Student: How can a minibinder pair with an exposed strand while covering greasy side chains set among charged ones? That is the problem posed by this CPA2-family potassium/proton antiporter regulatory subunit from Halobacteria.

Target: MAVYETDLPGVGKKFEIDLDGESQLIIVTHNTGKRELFFRQNPNADSEKLVELSDKLARQVGTIMEGAYFQPIRDNEISTVLDGDTIIEWAKVTSESELVDRTLAESGIRQRTGVSIIAIQRGDKTIQNPPPDVTINEGDTLVSIGDRESHKEFERLAAGDTSLNKPSEGDDQSTIDES

Starting binder: ERYLDLDERFSYLKERYRREGLSQREYIGAIVRALLKFLRENNIDPLGVRVYIYPDPDDPDDLSMYAIIYR

Backbone model:
């Protein structure tokens, strides 16, 4: 591997990366966080500017290039995490839970409780950043993020409200008395 | 009741987060995945685990995470 590093006084650093053949990718990392990318056809050629990246975009490009999957940034929920006390908890979906066989979208968990589901653990698998059309199964462990009050409501949903096991009509035991 | 510093325990993920420019959501997800694996390997019931997230006191744009295991 041939990566050459040169200090650029007052500017930052320059990295020259040998590619296939005689060409090079050149990256200038500025003290400001900005990156400039250049391509050089061979050692004797002038470099050609390809693109300029902000610090934020450079981080995203780096993640993509390393083969890590880029995940879209979800806006206000993470900001809420930074602005206050936030917790992550696990809750198992029981057979009594109304969540069973609903998709995340149909469940309305965020609207009803305020938590967001960031993962579903199903057996040996983890469904990271689950899409809204994923179906919730009995025995799933839902990983939720939100404040403590929101988690209280969510725990009831995941565990199953026992009121659902006994209809309010109460006519289940209306046996006719003979006496 | 046990305290687990997730930044220290999974320091390779913190280094990746900083180096790769992962979003905060991606970092939280990576920590959660690693923690779930750790809990399974150590036979710890996730229902007795809570994770706390707070901004780093020295860098408010950086997250610090720890877990309390109370079962």
């Amino acid at each position: 591997m041939a990566v050459y590093e040169t200090d650029l006084p007052g500017v930052g650093k320059k990295f020259e990366i040998d590619l296939d053949g005689e060409s090079q990718l050149i990256i200038v990392t500025h003290n400001t966080g900005k990156r400039e990318l250049f391509f050089r056809q061979n050692p004797n050629a002038d470099s050609e500017k390809l693109v300029e990246l902000s610090d934020k975009l450079a981080r995203q490009v780096g993640t993509i290039m390393e083969g890590a999957y880029f995940q879209p940034i979800r806006d206000n929920e993470i900001s809420t995490v930074l602005d206050g006390d936030t917790i992550i908890e696990w809750a198992k979906v029981t057979s009594e839970s109304e969540l069973v066989d609903r998709t995340l979208a149909e469940s309305g968990i965020r609207q009803r409780t305020g938590v967001s589901i960031i993962a579903i653990q199903r057996g040996d698998k983890t469904i990271q950043n689950p899409p809204p059309d994923v179906t919730i199964n009995e025995g799933d462990t839902l990983v939720s993020i939100g404040d403590r009050e929101s988690h209280k409501e969510f725990e009831r949903l995941a565990a199953g409200d026992t009121s659902l096991n006994k209809p309010s009509e109460g006519d289940d035991q209306s046996t006719i008395d003979e006496s | 009741e046990r305290y687990l510093d997730l930044d220290e325990r999974f320091s390779y993920l913190k280094e990746r987060y900083r180096r790769e420019g992962l979003s905060q959501r991606e970092y939280i997800g990576a920590i959660v995945r690693a923690l779930l694996k750790f809990l399974r390997e150590n036979n710890i019931d996730p229902l007795g685990v809570r994770v706390y997230i707070y901004p780093d006191p020295d860098d408010p744009d950086d997250l610090s995470m720890y877990a309390i295991i109370y079962r």

Tutor: The binder lays its second strand along the target's and rests its second helix on the adjoining surface. Nothing here is measured: the structures are predicted, and every binding outcome is inferred from them.

Student: Binder loop residue P46 rests against target W90. What does P46A do?

Tutor: Predicted binding is reduced. The mutant has no reliable placement, so its contacts are unknown, but proline may hold the loop in shape against the tryptophan.

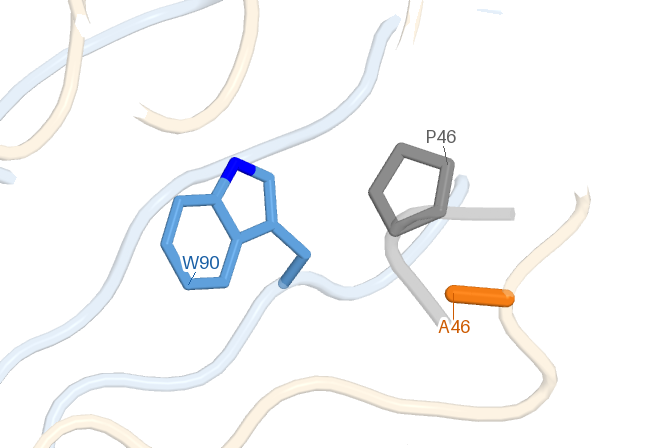
P46A beside target W90, with the old side chain gray, the new one orange and target residues blue. Throughout, dashed lines are the polar contacts of just the one model drawn; a bond that most other predictions lack is treated as absent in the text.

Student: And V51Y/Y52K/P55E? On the binder's strand, V51 pairs with target I88 and touches W90, Y52 meets target I87 and R148, and P55 grazes target L82.

Tutor: It is inferior by the score, with no dependable pose. Tyrosine might crowd the paired strands, though either new charge could also contribute.

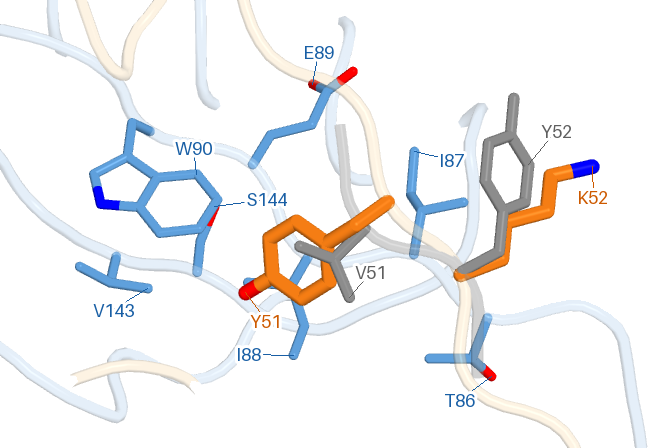
V51Y/Y52K near target I87, I88 and W90.

Student: What about E26N/L36M/I53W? E26 brushes target F70, L36 meets target W90 and Q121, and I53 contacts target I88 while pairing with T86.

Tutor: This reduces predicted binding and leaves the geometry uncertain. Tryptophan may be too large for the strand position, but its effect is not isolated.

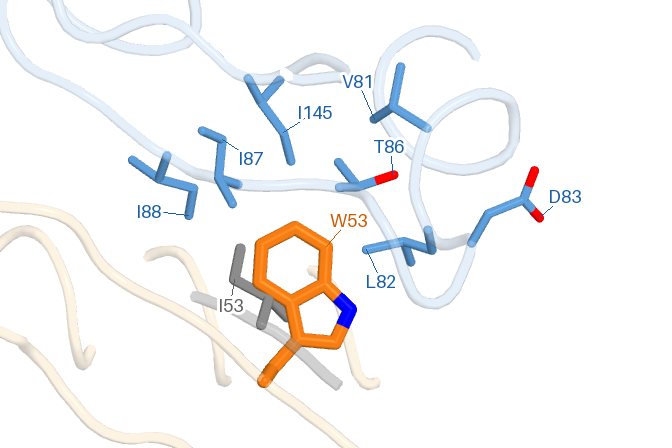
I53W among target L82, T86 and I88.

Student: In the binder's helix, V32 covers target I88 and V143. How does V32L fare?

Tutor: It is superior by the score and becomes the working design. Leucine keeps the I88 contact as the binder shifts; binder R33 reaches target A68, while binder L35 leaves W90. These exchanges do not clearly explain the gain.

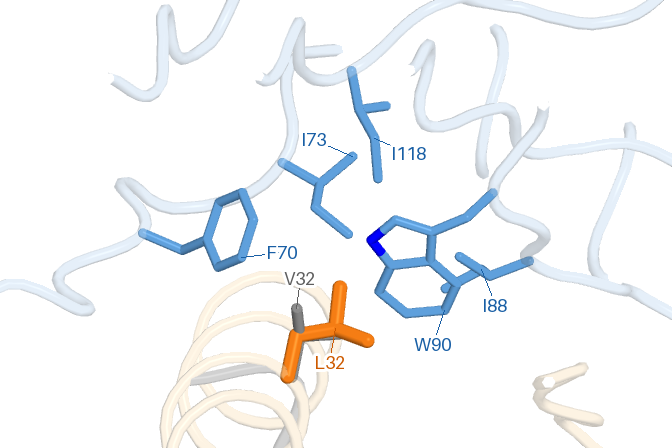
V32L near target I88, W90 and I118.

Student: Then L32Y/L36P/Y52R? The old residues touch target I88, W90 and I87, respectively.

Tutor: Predicted binding is greatly reduced, and no convincing complex emerges. Proline probably disrupts the helix, though the other replacements may share the blame.

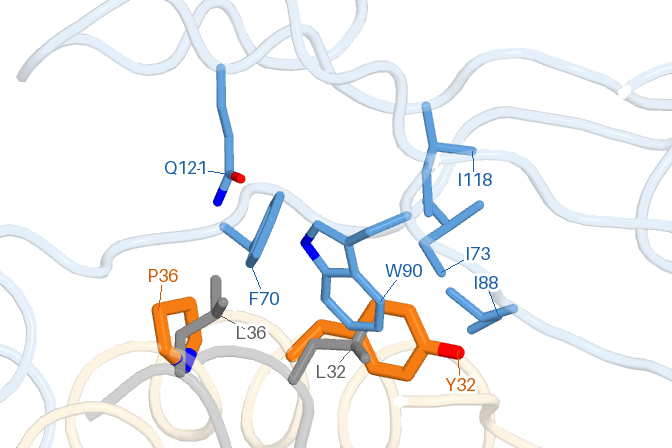
L32Y/L36P near target I88, W90 and Q121.

Student: What of R25V/E26K/L47D? R25 now lies along target P72 to D75, hydrogen-bonding to the I73 backbone. E26 touches target P72, and loop residue L47 covers target W90, A91 and K92.

Tutor: That mutant is far inferior by the score. Its placement is unresolved, but aspartate would plausibly suit leucine's nonpolar seat poorly, and valine cannot reproduce arginine's reach.

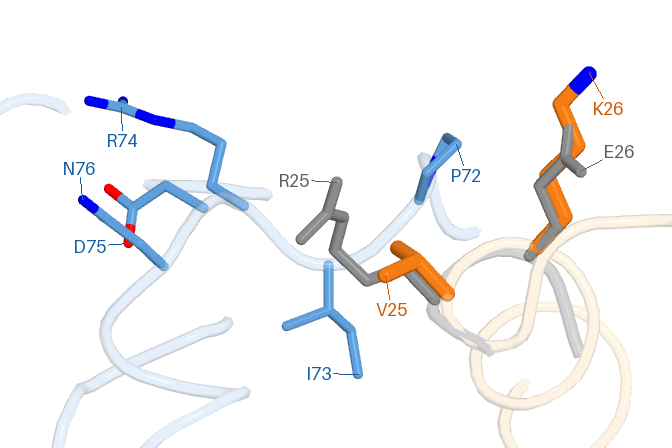
R25V/E26K beside target P72, I73, R74 and D75.

Student: And Y12R/L36F/K37R? Y12, in the first helix, has no steady partner; L36 touches target W90, and K37 skims target E66.

Tutor: Predicted binding is sharply reduced, without a trustworthy pose. A rigid phenyl ring may fit badly beside W90, although three things change together.

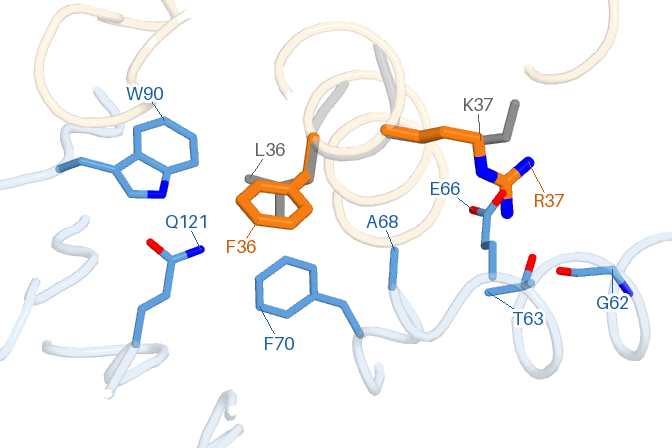
L36F/K37R near target E66, W90 and Q121.

Student: What happens with E26M/R50E? E26 meets target P72, while strand residue R50 touches target I87 and forms a salt bridge with E89.

Tutor: By the score it is far inferior. No pose is credible, but glutamate facing target E89 would likely turn attraction into repulsion. E26M's share is unknown.

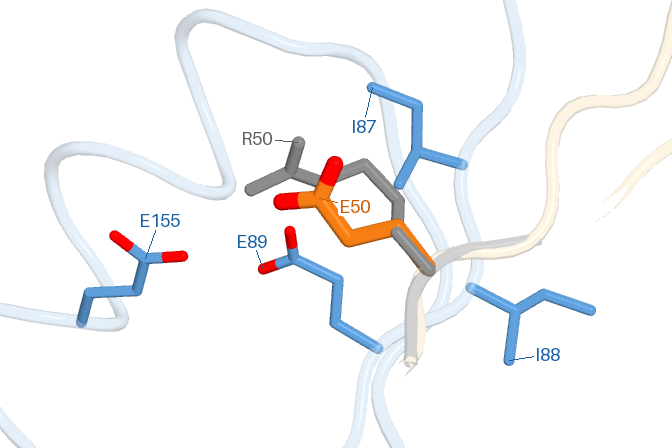
R50E beside target I87 and E89.

Student: How about R16W/V49E/I53K? R16 contacts target R59, V49 contacts target W90, and I53 lies against target T86 and I88.

Tutor: Predicted binding is much reduced, and the contacts cannot be assigned. Burying charges at two nonpolar strand positions is a plausible cause.

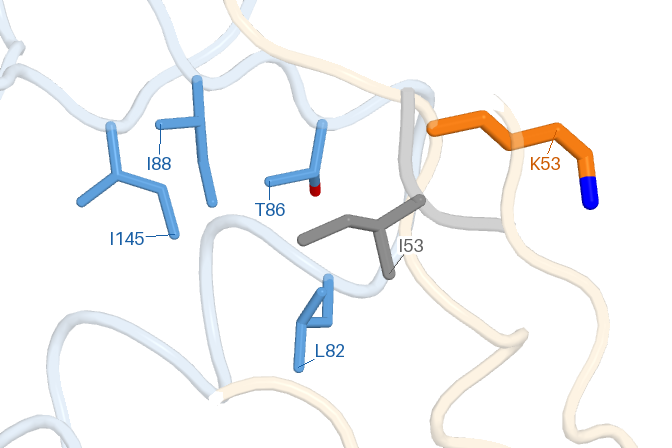
I53K among target L82, T86, I88 and I145.

Student: And L47Y alone, where leucine covers target W90, A91 and K92?

Tutor: It is far inferior by the score, with no settled pose. Perhaps this loop site accommodates leucine's shape but not a long, flat ring with a polar tip.

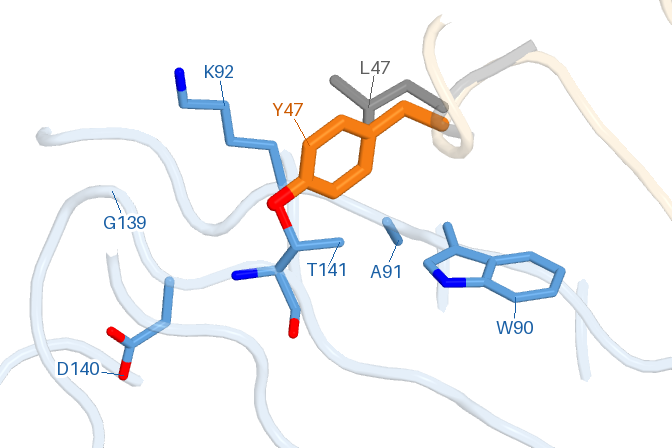
L47Y beside target W90, A91 and K92.

Student: What about R25Y/G29M in the helix? R25 follows the target loop around I73, and G29 hardly reaches target F70.

Tutor: Predicted binding is improved, and both join the working design. In a shifted pose, Y25 lies against target I118 and N129, hydrogen-bonding to their backbones, while M29 meets target I118 and Q128. Binder L32 also gains target W90. Together the replacements probably cover the surface around I118 better.

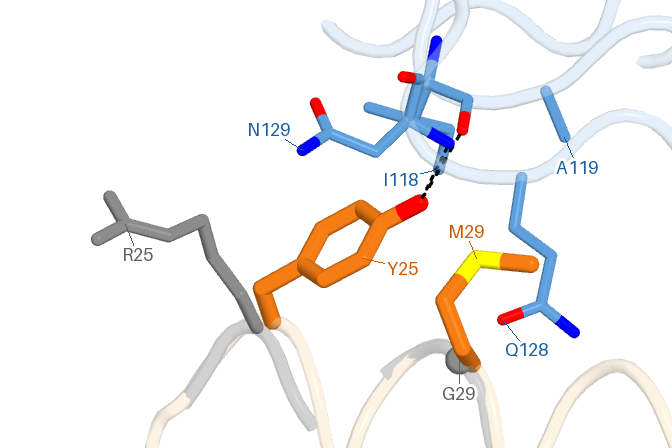
R25Y/G29M near target I118, Q128 and N129.

Student: And I28W/Y54W? Helix residue I28 lightly touches target I88, I118 and I145; strand residue Y54 has no steady partner.

Tutor: The mutant is far inferior by the score. W28 contacts target I145, W54 grazes target G84 and D85, and the binder moves. The added bulk may force a poorer fit.

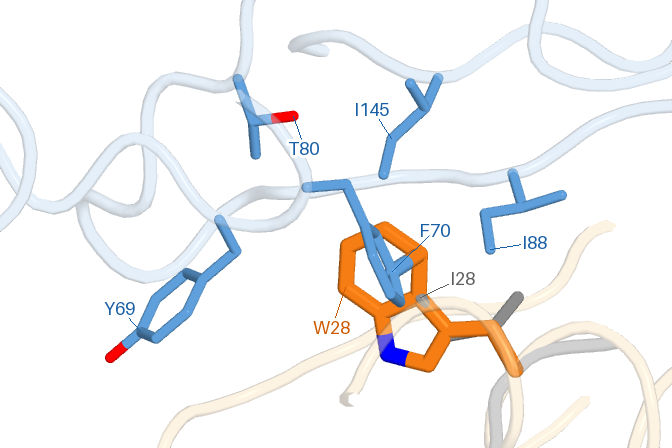
I28W near target I88 and I145.

Student: What does M29H/Y52V/I53E do? M29 meets target I118 and Q128, Y52 meets target I87, and I53 meets target L82, T86 and I88.

Tutor: It greatly reduces predicted binding, leaving no reliable arrangement. Histidine and glutamate may be too polar for these largely greasy surroundings.

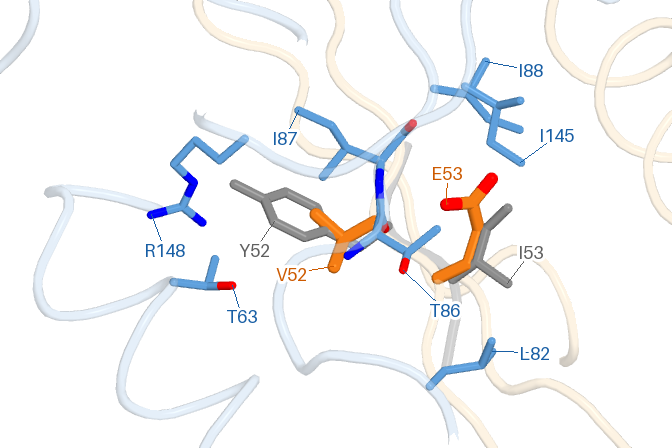
Y52V/I53E near target L82, T86, I87 and I88.

Student: And R33L/L36M/I53V? R33 hydrogen-bonds to target Q128, L36 touches target W90, and I53 pairs with target T86.

Tutor: This is superior by the score and is carried forward. L33 skims target T126 and Q128, M36 spans target W90 and Q121, and V53 retains isoleucine's contacts. As the pose shifts, binder Y25 and E26 gain target F70, and binder V51 gains packing against I88. L36M also appears in an inferior mutant alongside I53W, so the combination may matter.

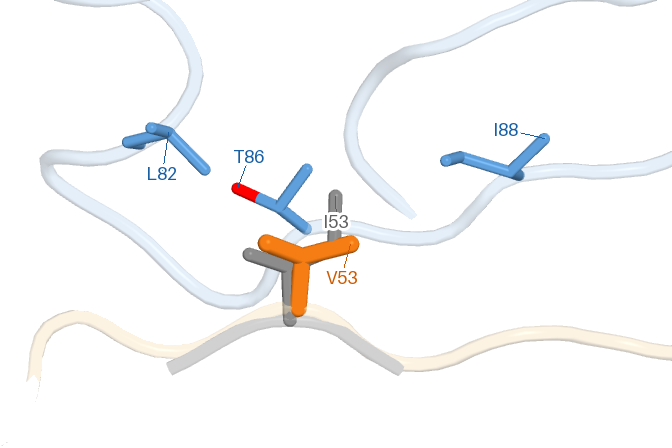
I53V beside target L82, T86 and I88.

Student: What about L32V/R40K/Y66M? L32 covers target I88 and W90, helix residue R40 brushes target Q121, and Y66, on the third strand, has no steady contact.

Tutor: Predicted binding is improved, giving a new working design. V32 keeps target I88, K40 forms a salt bridge with target D124, and M66 still lacks a partner. Binder Y25 gains a hydrogen bond to target N129, while E26 loses F70. The salt bridge may help; valine cannot simply take credit, since leucine is superior in the earlier single comparison.

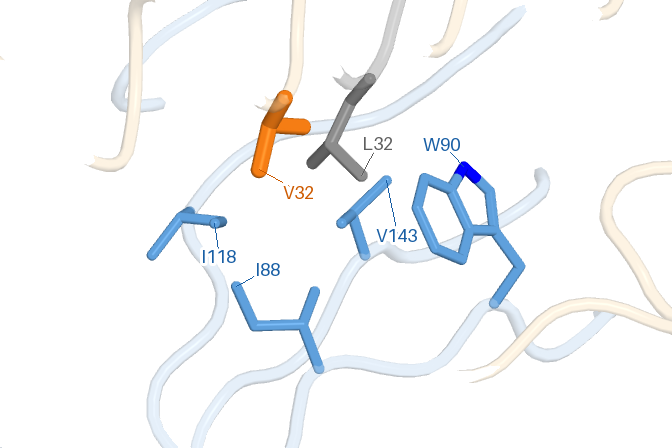
L32V near target I88, W90 and V143.

Student: And Q24V/L35S in the helix? Q24 just reaches target V81 and L82, and L35 grazes target W90.

Tutor: Predicted binding is greatly reduced. V24 meets target I78 and S35 meets W90, but the binder shifts: its P46 and L47 leave W90, and L47 also loses target A91. Loosening that loop probably outweighs the new helix contacts.

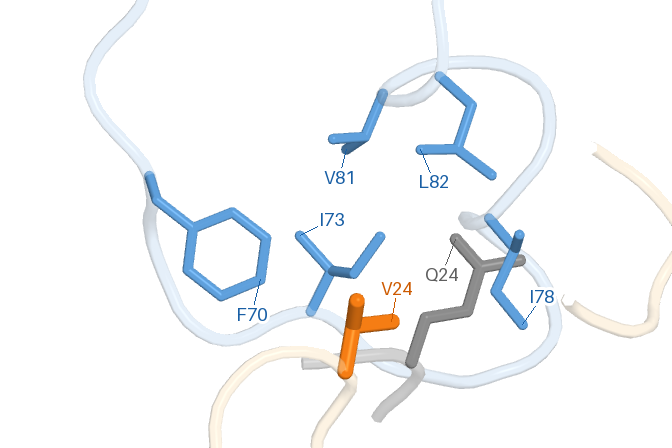
Q24V near target I78, V81 and L82.

Student: Which design is best overall?

Tutor: The one carrying R25Y/G29M/R33L/L36M/R40K/I53V/Y66M, which has a confidently predicted interface and is far superior to the start by the score: ERYLDLDERFSYLKERYRREGLSQYEYIMAIVLALMKFLKENNIDPLGVRVYVYPDPDDPDDLSMMAIIYR

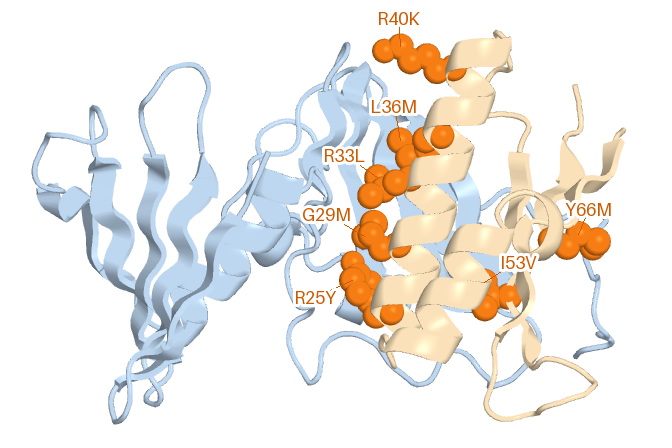
The final complex, with the target pale blue, the binder pale orange and side chains differing from the start as orange spheres.

Student: So what does this target want from a binder?

Tutor: The predictions favor a strand with compact, nonpolar residues at 51 and 53, backbone-paired with target I88 and T86, and R50 facing target E89. Around target W90, they favor binder P46, L47 and V49. On the helix, the preferred combination has tyrosine at 25 and methionine at 29 over target I118, valine or leucine at 32 on target I88, flexible methionine at 36, and lysine at 40 near target D124.

They disfavor alanine at binder position 46 and tyrosine at 47. Less certainly, because those replacements come in groups, they argue against charges at 47, 49 or 53, an acid at 50, large rings at 28, 51 or 53, and proline within the helix.